The surface this nanobody covers on its target, a DUF6197 family protein from Streptomyces, is a patch of helices and neighbouring loops, with acidic side chains scattered among prolines and other uncharged residues. The structures and binding effects described here all come from computation and would have to be confirmed by experiment.

Target sequence, possibly one domain of the protein: MPSTHRVLRRMATVINTHGLHRGEQFAAHGPTDALDICAIAYIVAEDRPAPAVFFNDEVASFELIEASDRAMAAIRAISAALDTEPCDTNGGPDYIEHVSNWAATPPIGATEPPTTSEVIGRILRAADSIARDHTLPPHHHAA

Starting nanobody: QVQLQESGGGLVQPGGSLRLSCAASGTTVSTSQMGWYRQAPGKERELVASISSRGGTQYAESVEGRFTISRDNVKNTLYLQMNSLKPEDTAMYYCRDLRKNSWGQGTQVTVSS

A model of the two together, with the target as the first chain:
């Protein structure tokens, strides 16, 4: 069973190879195999090809990703590393929206969302932090 | 293609209320991540409130409890209900479709005695 930091590192490899999908749905047909960042968490965590629902059924896609404990552990780890908090729904924090929206939305004053390099860098720092915390008492992100 | 038009701004006394509207075309407000931002003179534009595609909301600390973001699927319109207005709420208010990075022209809110 892959640990969260291993899932995060594999996500970084997938993003580097295939890019990110930042549009509607979790995937779109096009010249690349790019997927939404949370869709990537799912396919890496479950070691499966992207299911068809990622292209055309947002509700089913949320449910599928939320049902994967390993994908959600990776998504929550990324969410915890962001400077903002997830939106709250009646069911609790929406980590998928938090992470997907961060990766797809230009910061204030910018014209473009975070670059794939910036996304990869944030993921790898989160992975390193988790691996380091595994061997130390409970805290703390090196600044 | 996305067009956002804010309305509902104006001059209001401290403690008063306003409701801002953002009429949208070229996007579906009910399924998009939408937000209200504001910019006071000499300051950076800041997030006021946002609503996710699944209806989750987020508010700036300075407005929480006083402002409410909502939307009307039939009218394809985003709203910001602003209660208990303070002079520091004076700003130009902008509607945004976050992922499309589309902005309205803004509506001025002025809170003064």
């Amino acid at each position: 069973m892959p640990s969260t930091h291993r899932v995060l590192r594999r996500m970084a490899t997938v993003i580097n190879t295939h890019g990110l999908h930042r549009g509607e749905q979790f995937a779109a047909h096009g010249p690349t195999d790019a997927l939404d960042i949370c869709a990537i968490a799912y396919i890496v965590a479950e070691d499966r090809p992207a299911p068809a629902v990622f292209f055309n059924d947002e509700v089913a896609s949320f449910e599928l990703i939320e049902a994967s404990d390993r994908a959600m552990a990776a998504i929550r780890a990324i969410s915890a590393a962001l400077d903002t908090e997830p939106c709250d729904t009646n069911g609790g924090p929406d980590y998928i929206e938090h992470v997907s929206n961060w990766a797809a939305t230009p910061p204030i004053g910018a014209t473009e969302p975070p670059t794939t390099s910036e996304v990869i860098g944030r993921i790898l720092r989160a992975a390193d932090s988790i691996a380091r915390d595994h061997t130390l008492p409970p805290h703390h992100h090196a600044a | 293609q996305v067009q956002l038009q804010e309305s509902g701004g104006g001059l209001v006394q401290p403690g008063g209320s306003l409701r801002l509207s953002c009429a949208a075309s070229g996007t579906t407000v009910s399924t998009s991540q939408m937000g209200w931002y504001r910019q006071a003179p000499g300051k950076e534009r800041e997030l006021v409130a946002s609503i996710s595609s699944r209806g989750g909301t987020q508010y700036a600390e300075s407005v929480e409890g006083r402002f409410t973001i909502s939307r009307d699927n039939v009218k394809n319109t985003l709203y910001l209900q602003m209660n208990s207005l303070k002079p520091e709420d004076t700003a130009m208010y902008y509607c945004r479709d976050l992922r499309k990075n589309s902005w309205g022209q803004g509506t001025q809110v002025t809170v003064s005695s």

Residues are numbered sequentially along each chain, without an antibody numbering scheme. Each variant is built on and compared with the incumbent, the best design so far, which at first is the starting nanobody.

R54F and R99Y together make predicted binding much weaker. In the incumbent, Arg54 of CDR2 rests against target Phe62 and forms salt bridges with Glu66 and Asp94. Arg99 of CDR3 hydrogen-bonds to the backbone of target Gly23 and Ser100 and leans on Ala104. Aromatic rings cannot reproduce arginine's charge or its array of hydrogen-bond donors. The variant cannot be placed reliably on the target, and the blame cannot be divided between the substitutions.

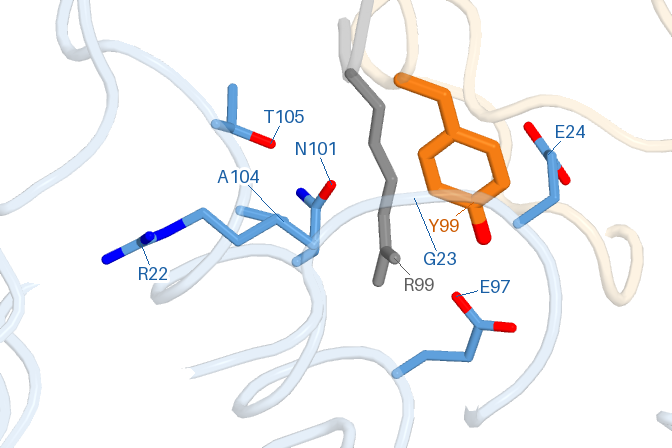
R99Y, with the variant overlaid on the earlier pose, near target Arg22, Gly23 and Ala104; the old side chain is gray, the new one orange and the target's residues blue. These views use one predicted model apiece and draw its polar contacts as dashes; a bond that most other predictions lack is treated as absent in the text.

With L98T in CDR3, predicted affinity is about the same. Threonine sits against target Thr105 as leucine does, and binder Gln58 picks up a contact with target Cys87. The spot apparently accepts a smaller, more polar side chain, but the incumbent stays.

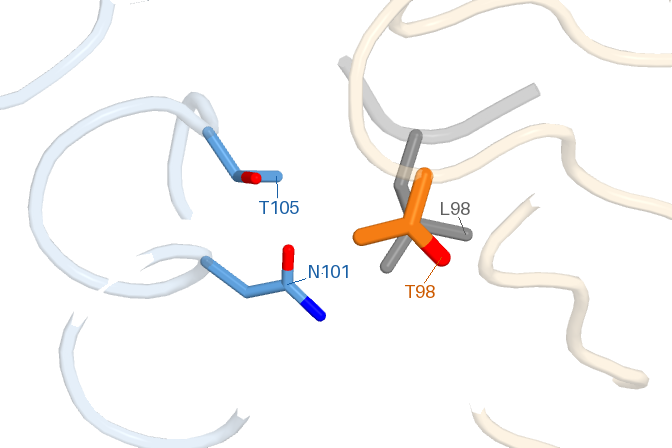
L98T beside target Asn101 and Thr105.

R99D brings a large predicted loss. Backbone carbonyls such as those of target Gly23 and Ser100 need a hydrogen-bond donor, and aspartate offers a short, negatively charged acceptor. That mismatch is a plausible cause, though the model gives no dependable binding arrangement to inspect.

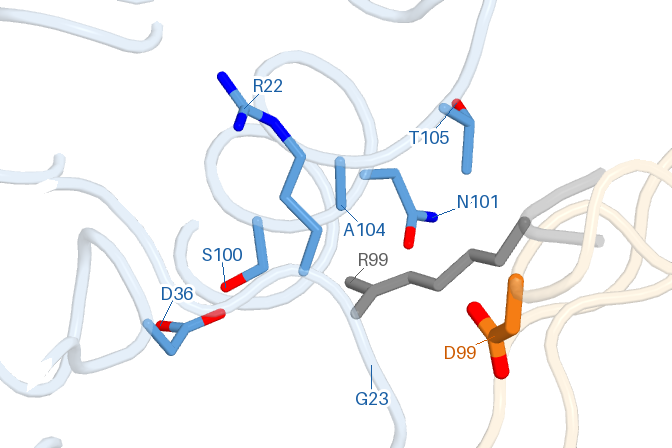
R99D with target Gly23, Asp36, Ser100 and Ala104.

R99Y by itself is expected to reduce affinity sharply. Tyrosine is long and has a hydroxyl, but its rigid ring probably cannot follow arginine's path to the target backbone, and the binder's position is again uncertain. This substitution is therefore enough for a large predicted loss without R54F.

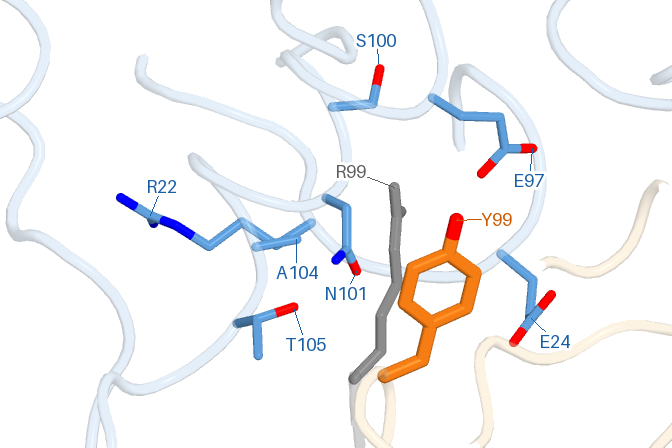
R99Y overlaid on the earlier pose, near target Arg22, Ser100 and Ala104.

Predicted binding is also far weaker for R99T, and no trustworthy complex emerges. Threonine is small and neutral, so bulk or negative charge cannot be the whole problem at this position. The likelier common cause is the loss of arginine's reach and hydrogen bonds.

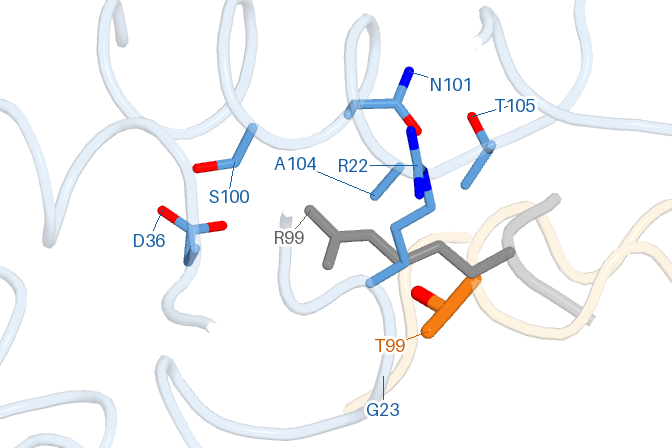
R99T facing target Gly23, Ser100 and Ala104.

Pairing Q33L with Q58K gives lower predicted affinity. Gln33 in CDR1 normally lies against target Asn101, while Gln58 in CDR2 hydrogen-bonds to the backbone of target Glu85. Lysine might seem a natural partner for a glutamate, but the existing bond is to the main chain and needs no charge. With the variant's placement unresolved, either substitution could be responsible.

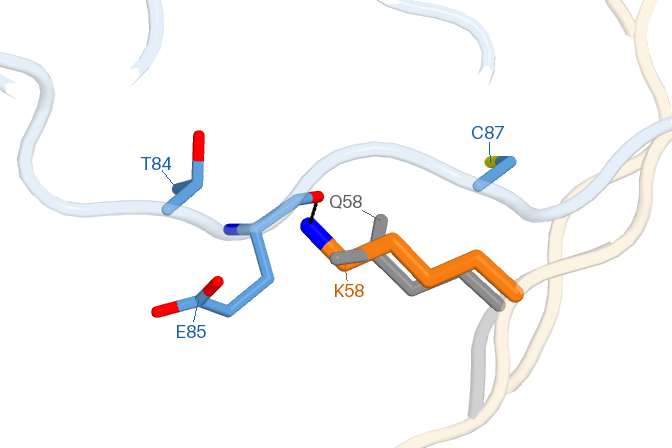
Q58K next to target Thr84, Glu85 and Cys87.

The CDR2 combination S52D and G56R is expected to reduce affinity. Ser52 touches target Glu97, and Gly56 only grazes the target loop from Cys87 to Thr89. Aspartate could be repelled by Glu97, and arginine could crowd a place where glycine needs no room. Both are conjectures, since the modelled complex is unreliable.

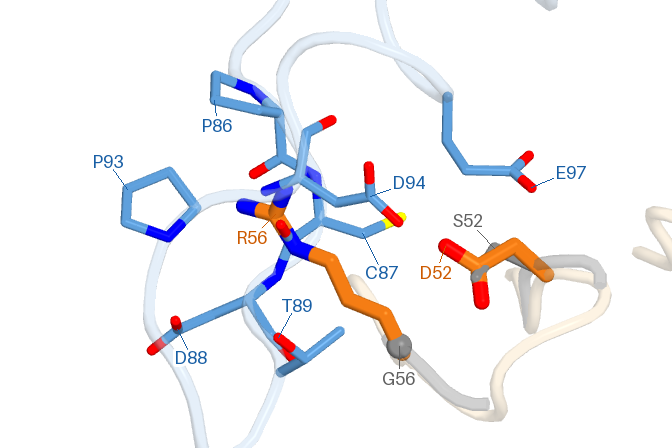
S52D and G56R overlaid on the earlier pose, with target Cys87, Asp88, Thr89 and Glu97.

For S53Y, also in CDR2, predicted binding is weaker. Ser53 donates a hydrogen bond to target Glu97. Tyrosine keeps a hydroxyl but carries it at the far end of a large ring, which may not fit this close to the target helix. The variant has no well-defined position on the target.

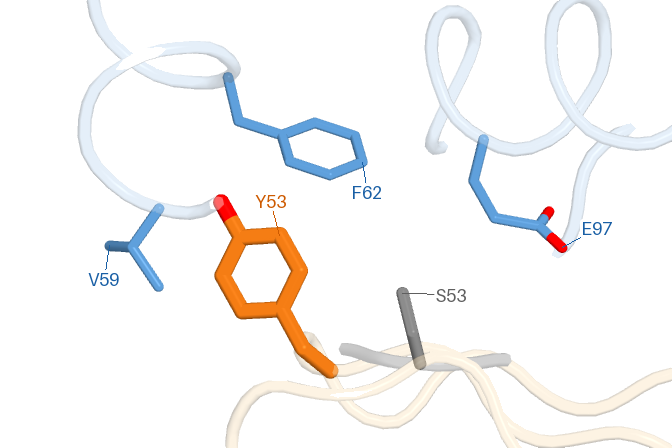
S53Y near target Val59, Phe62 and Glu97.

S53A yields a predicted gain and becomes the incumbent. The serine hydroxyl is gone, but Ala53 hydrogen-bonds to target Glu97 through its own backbone, and the nanobody shifts. Binder Gln33 reaches target Thr105, framework Tyr37 meets target Thr111, and framework Leu47 makes a main-chain hydrogen bond with target Gly109. In exchange, binder Arg54 loses its salt bridge to Glu66 and binder Arg99 leaves Ala104. Taken with the tyrosine result, this suggests that small size matters more here than a hydroxyl.

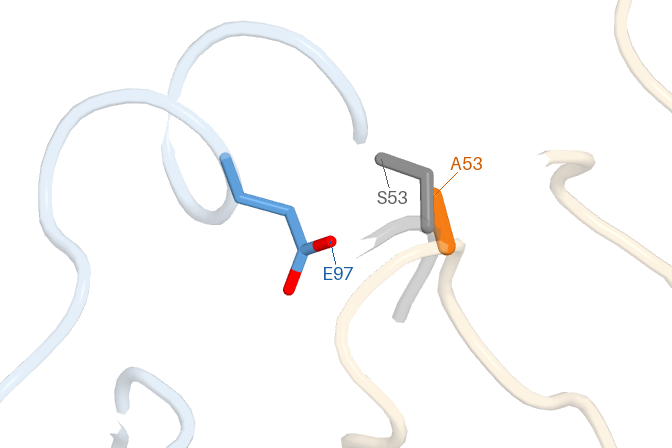
S53A beside target Glu97.

Adding T57V in CDR2 lowers predicted affinity. Thr57 has no lasting contact in the incumbent, whereas Val57 forms a main-chain hydrogen bond with target Asp88 as the binder moves. The salt bridge from binder Arg54 to Glu66 returns, and binder Ser52 meets target Cys87. Binder Tyr37 trades Thr111 for Ile108, while binder Gln33 and Leu47 come away from target Thr105 and Ile108, respectively. This mixed exchange does not clearly explain the outcome.

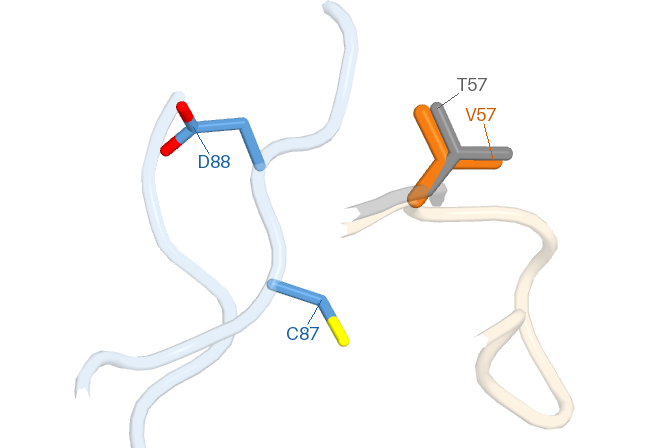
T57V with target Cys87 and Asp88, the old binder overlaid on the new pose.

T31S combined with the reversion A53S makes predicted affinity much lower. Thr31 in CDR1 has no steady partner, and Ser31 merely brushes target Glu58. Ser53 restores its side-chain bond to target Glu97 and the Glu66 salt bridge reappears, but the contacts with target Thr105, Thr111 and Gly109 that came with alanine vanish. This fits a preference for Ala53, although T31S may contribute too.

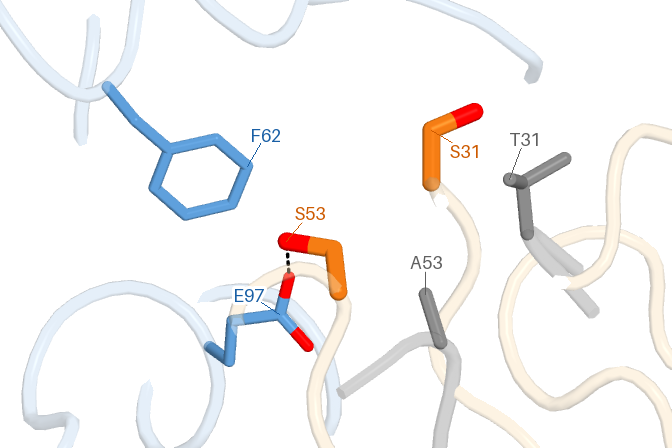
A53S and T31S, with target Phe62 and Glu97.

A variant carrying R96V and R99K, both in CDR3, has weaker predicted binding. Arg96 hydrogen-bonds to the backbone of target Thr111 in the incumbent, and valine finds no regular partner. Lys99 still touches target Gly23 but loses arginine's hydrogen bonds to Gly23, Ser100 and Asn101. Positive charge alone may be a poor stand-in for the flat guanidinium group, which can donate in several directions, but the lysine is not tested separately.

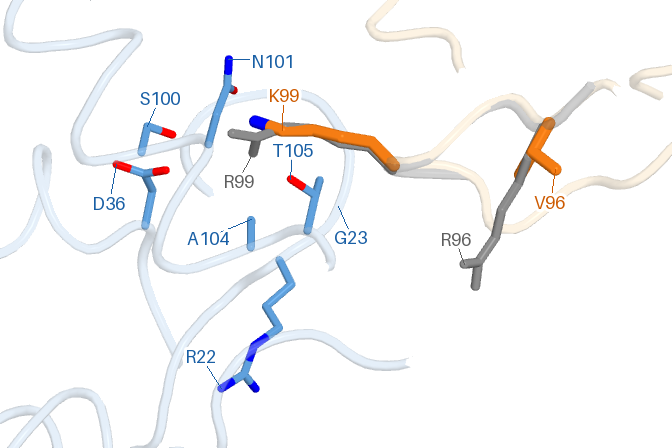
R99K and R96V, with target Gly23, Ser100 and Asn101.

R54Y with G56H produces a large predicted loss. In the incumbent, Arg54 lies along target Phe62, Thr89 and Glu97 and pairs with Asp94, while Gly56 just skims target Cys87. Tyrosine gives up the charge that suits this acidic patch, and histidine adds bulk beside the loop. Either could matter, and the model settles on no credible arrangement.

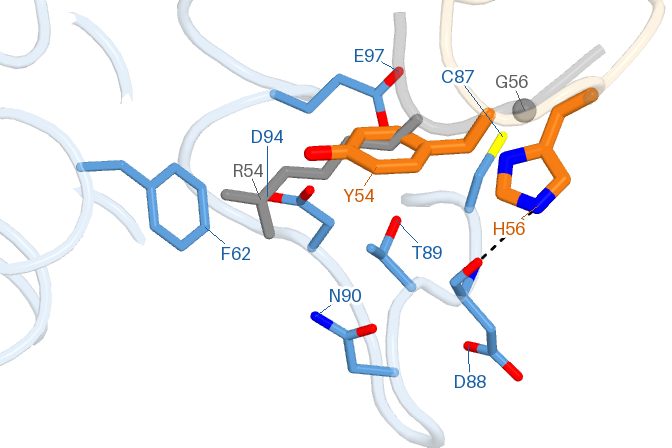
R54Y and G56H among target Phe62, Cys87, Asp94 and Glu97.

R96E leaves predicted affinity essentially unchanged, so the incumbent stands. Glutamate drops the bond to the backbone of target Thr111 and makes no steady contact of its own. Binder Leu47 gains contacts with target Pro106 and Ala110, while binder Ser52 and Gln58 part from target Glu97 and Thr84. Tolerance of a charge reversal suggests that Arg96 is dispensable, and points toward R99K as the likelier cause of the predicted loss with R96V and R99K.

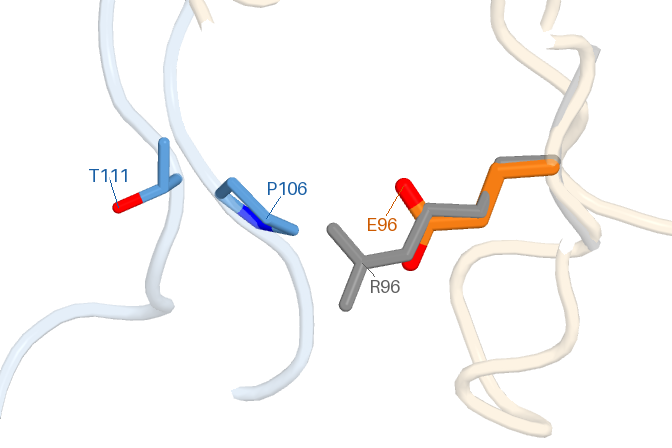
R96E near target Pro106 and Thr111.

Q33F is expected to enhance affinity greatly, and it joins Ala53 in the new incumbent. Glutamine hydrogen-bonds to target Asn101 and touches Thr105, whereas phenylalanine simply lies against Asn101. The binder repositions: Tyr37 moves from target Thr111 to Ile108, Arg54 regains target Glu66, and Gln58 bonds to the backbone of target Glu85, while Leu47 releases target Ile108 and Gly109. A broad, flat ring may cover this part of the helix better than a flexible amide. Leucine here was tried only alongside Q58K, so it is unclear whether the side chain must be aromatic.

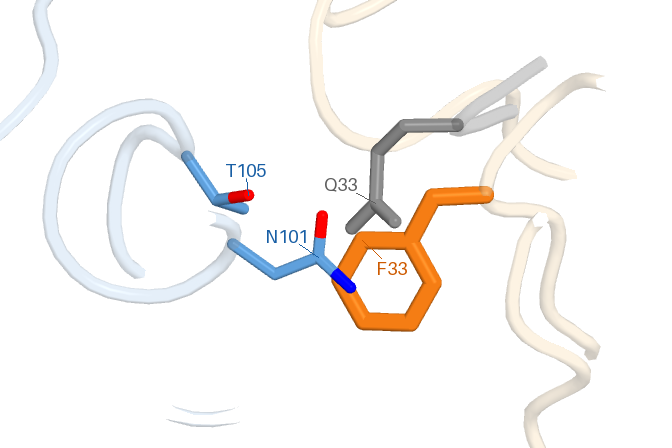
Q33F with target Asn101 and Thr105.

Predicted binding becomes much weaker with S30R in CDR1. Neither serine nor arginine has a stable target contact here, yet the nanobody shifts. Binder Tyr37 loses target Ile108, and binder Gln58 and Arg96 lose their bonds to the backbone of target Glu85 and Pro106. Binder Leu47 returns to Ile108 and Gly109, and binder Phe33 reaches Thr105. The effect seems indirect, perhaps through the shape of CDR1, and the contacts do not reveal its origin.

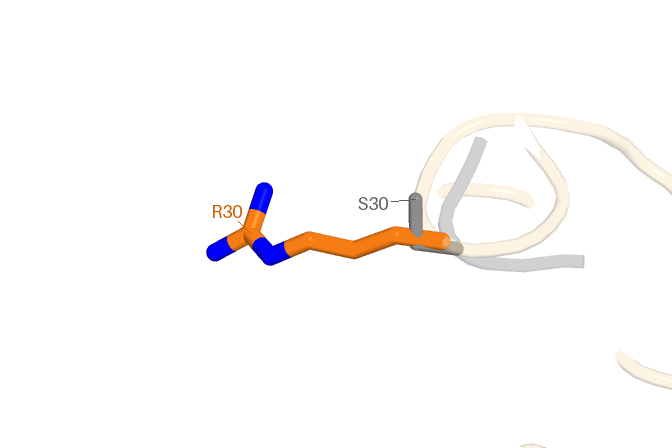
S30R, with no target residue near enough to be drawn.

Together, S50W and Y59D in CDR2 give higher predicted affinity, and both are carried forward. Ser50 hardly reaches target Cys87, whereas tryptophan spreads across Thr84 and Cys87. Binder Gln58 moves its hydrogen bond from the backbone of target Glu85 to that of Pro86. Position 59 has no consistent contact as either tyrosine or aspartate. Filling space against the loop is an attractive explanation, but neither substitution is tested alone.

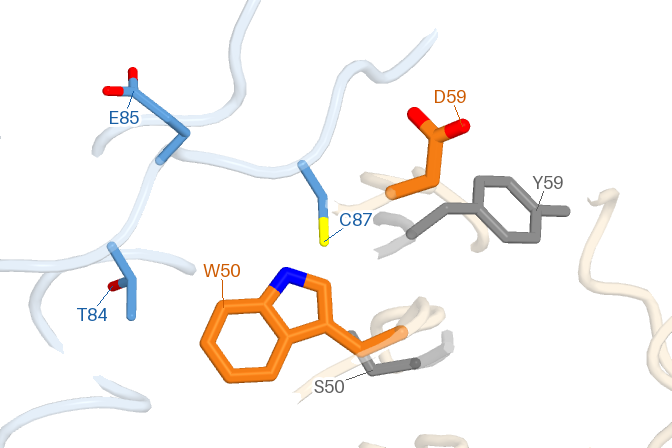
S50W and Y59D, with target Thr84, Glu85 and Cys87.

W50F plus S52E makes no appreciable difference to predicted binding, and the incumbent is retained. Phe50 keeps the contact with target Cys87 but not Thr84. Where Ser52 hydrogen-bonds to target Glu97, Glu52 bonds to target Asn101 and sits close to the like charges of Asp94 and Glu97. Binder Arg54 gains a salt bridge to Glu97, while binder Thr57 loses its main-chain bond with target Asp88. Gains and losses may be cancelling.

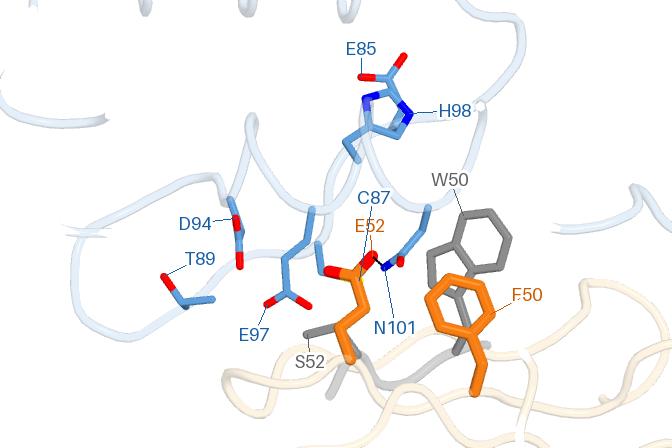
S52E and W50F, with target Cys87, Asp94, Glu97 and Asn101.

The best design overall carries Q33F, S50W, S53A and Y59D. Its predicted affinity is far higher than that of the starting nanobody, and its interface is modelled with confidence.

Final sequence: QVQLQESGGGLVQPGGSLRLSCAASGTTVSTSFMGWYRQAPGKERELVAWISARGGTQDAESVEGRFTISRDNVKNTLYLQMNSLKPEDTAMYYCRDLRKNSWGQGTQVTVSS

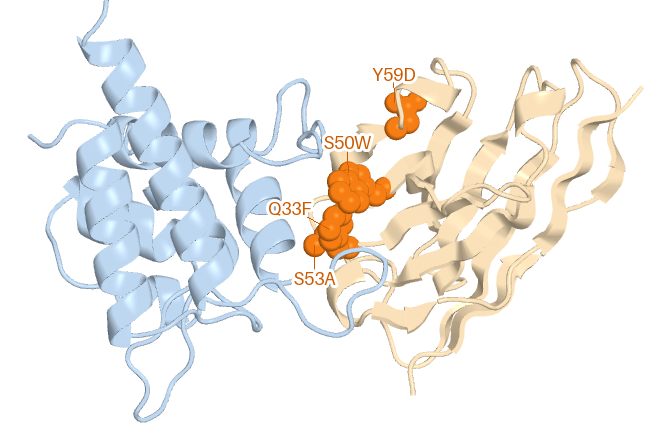
The whole final complex, with the target in pale blue, the binder in pale orange and the side chains that differ from the start as orange spheres.

For this target, the predictions most clearly favor arginine at binder position 99, where it hydrogen-bonds to target Asn101 and the backbone of Arg22 and Ser100 in the final model. They also favor a flat ring at 33 against target Asn101 and a small alanine at 53 beside target Glu97. Arg54 suits the patch formed by target Phe62, Glu66 and Asp94, though it was only ever replaced as part of a pair. An aromatic residue at 50 appears useful over target Cys87, with the caveat that tryptophan arrived with Asp59. Binder Gln58 and Tyr37 add contacts on the target's loops, while positions 96 and 98 show some freedom.

The predictions argue against aspartate, threonine or tyrosine at 99, tyrosine at 53, valine at 57 and arginine at 30. They also discourage replacing Gly56 with a bulky residue, although that evidence comes only from paired substitutions.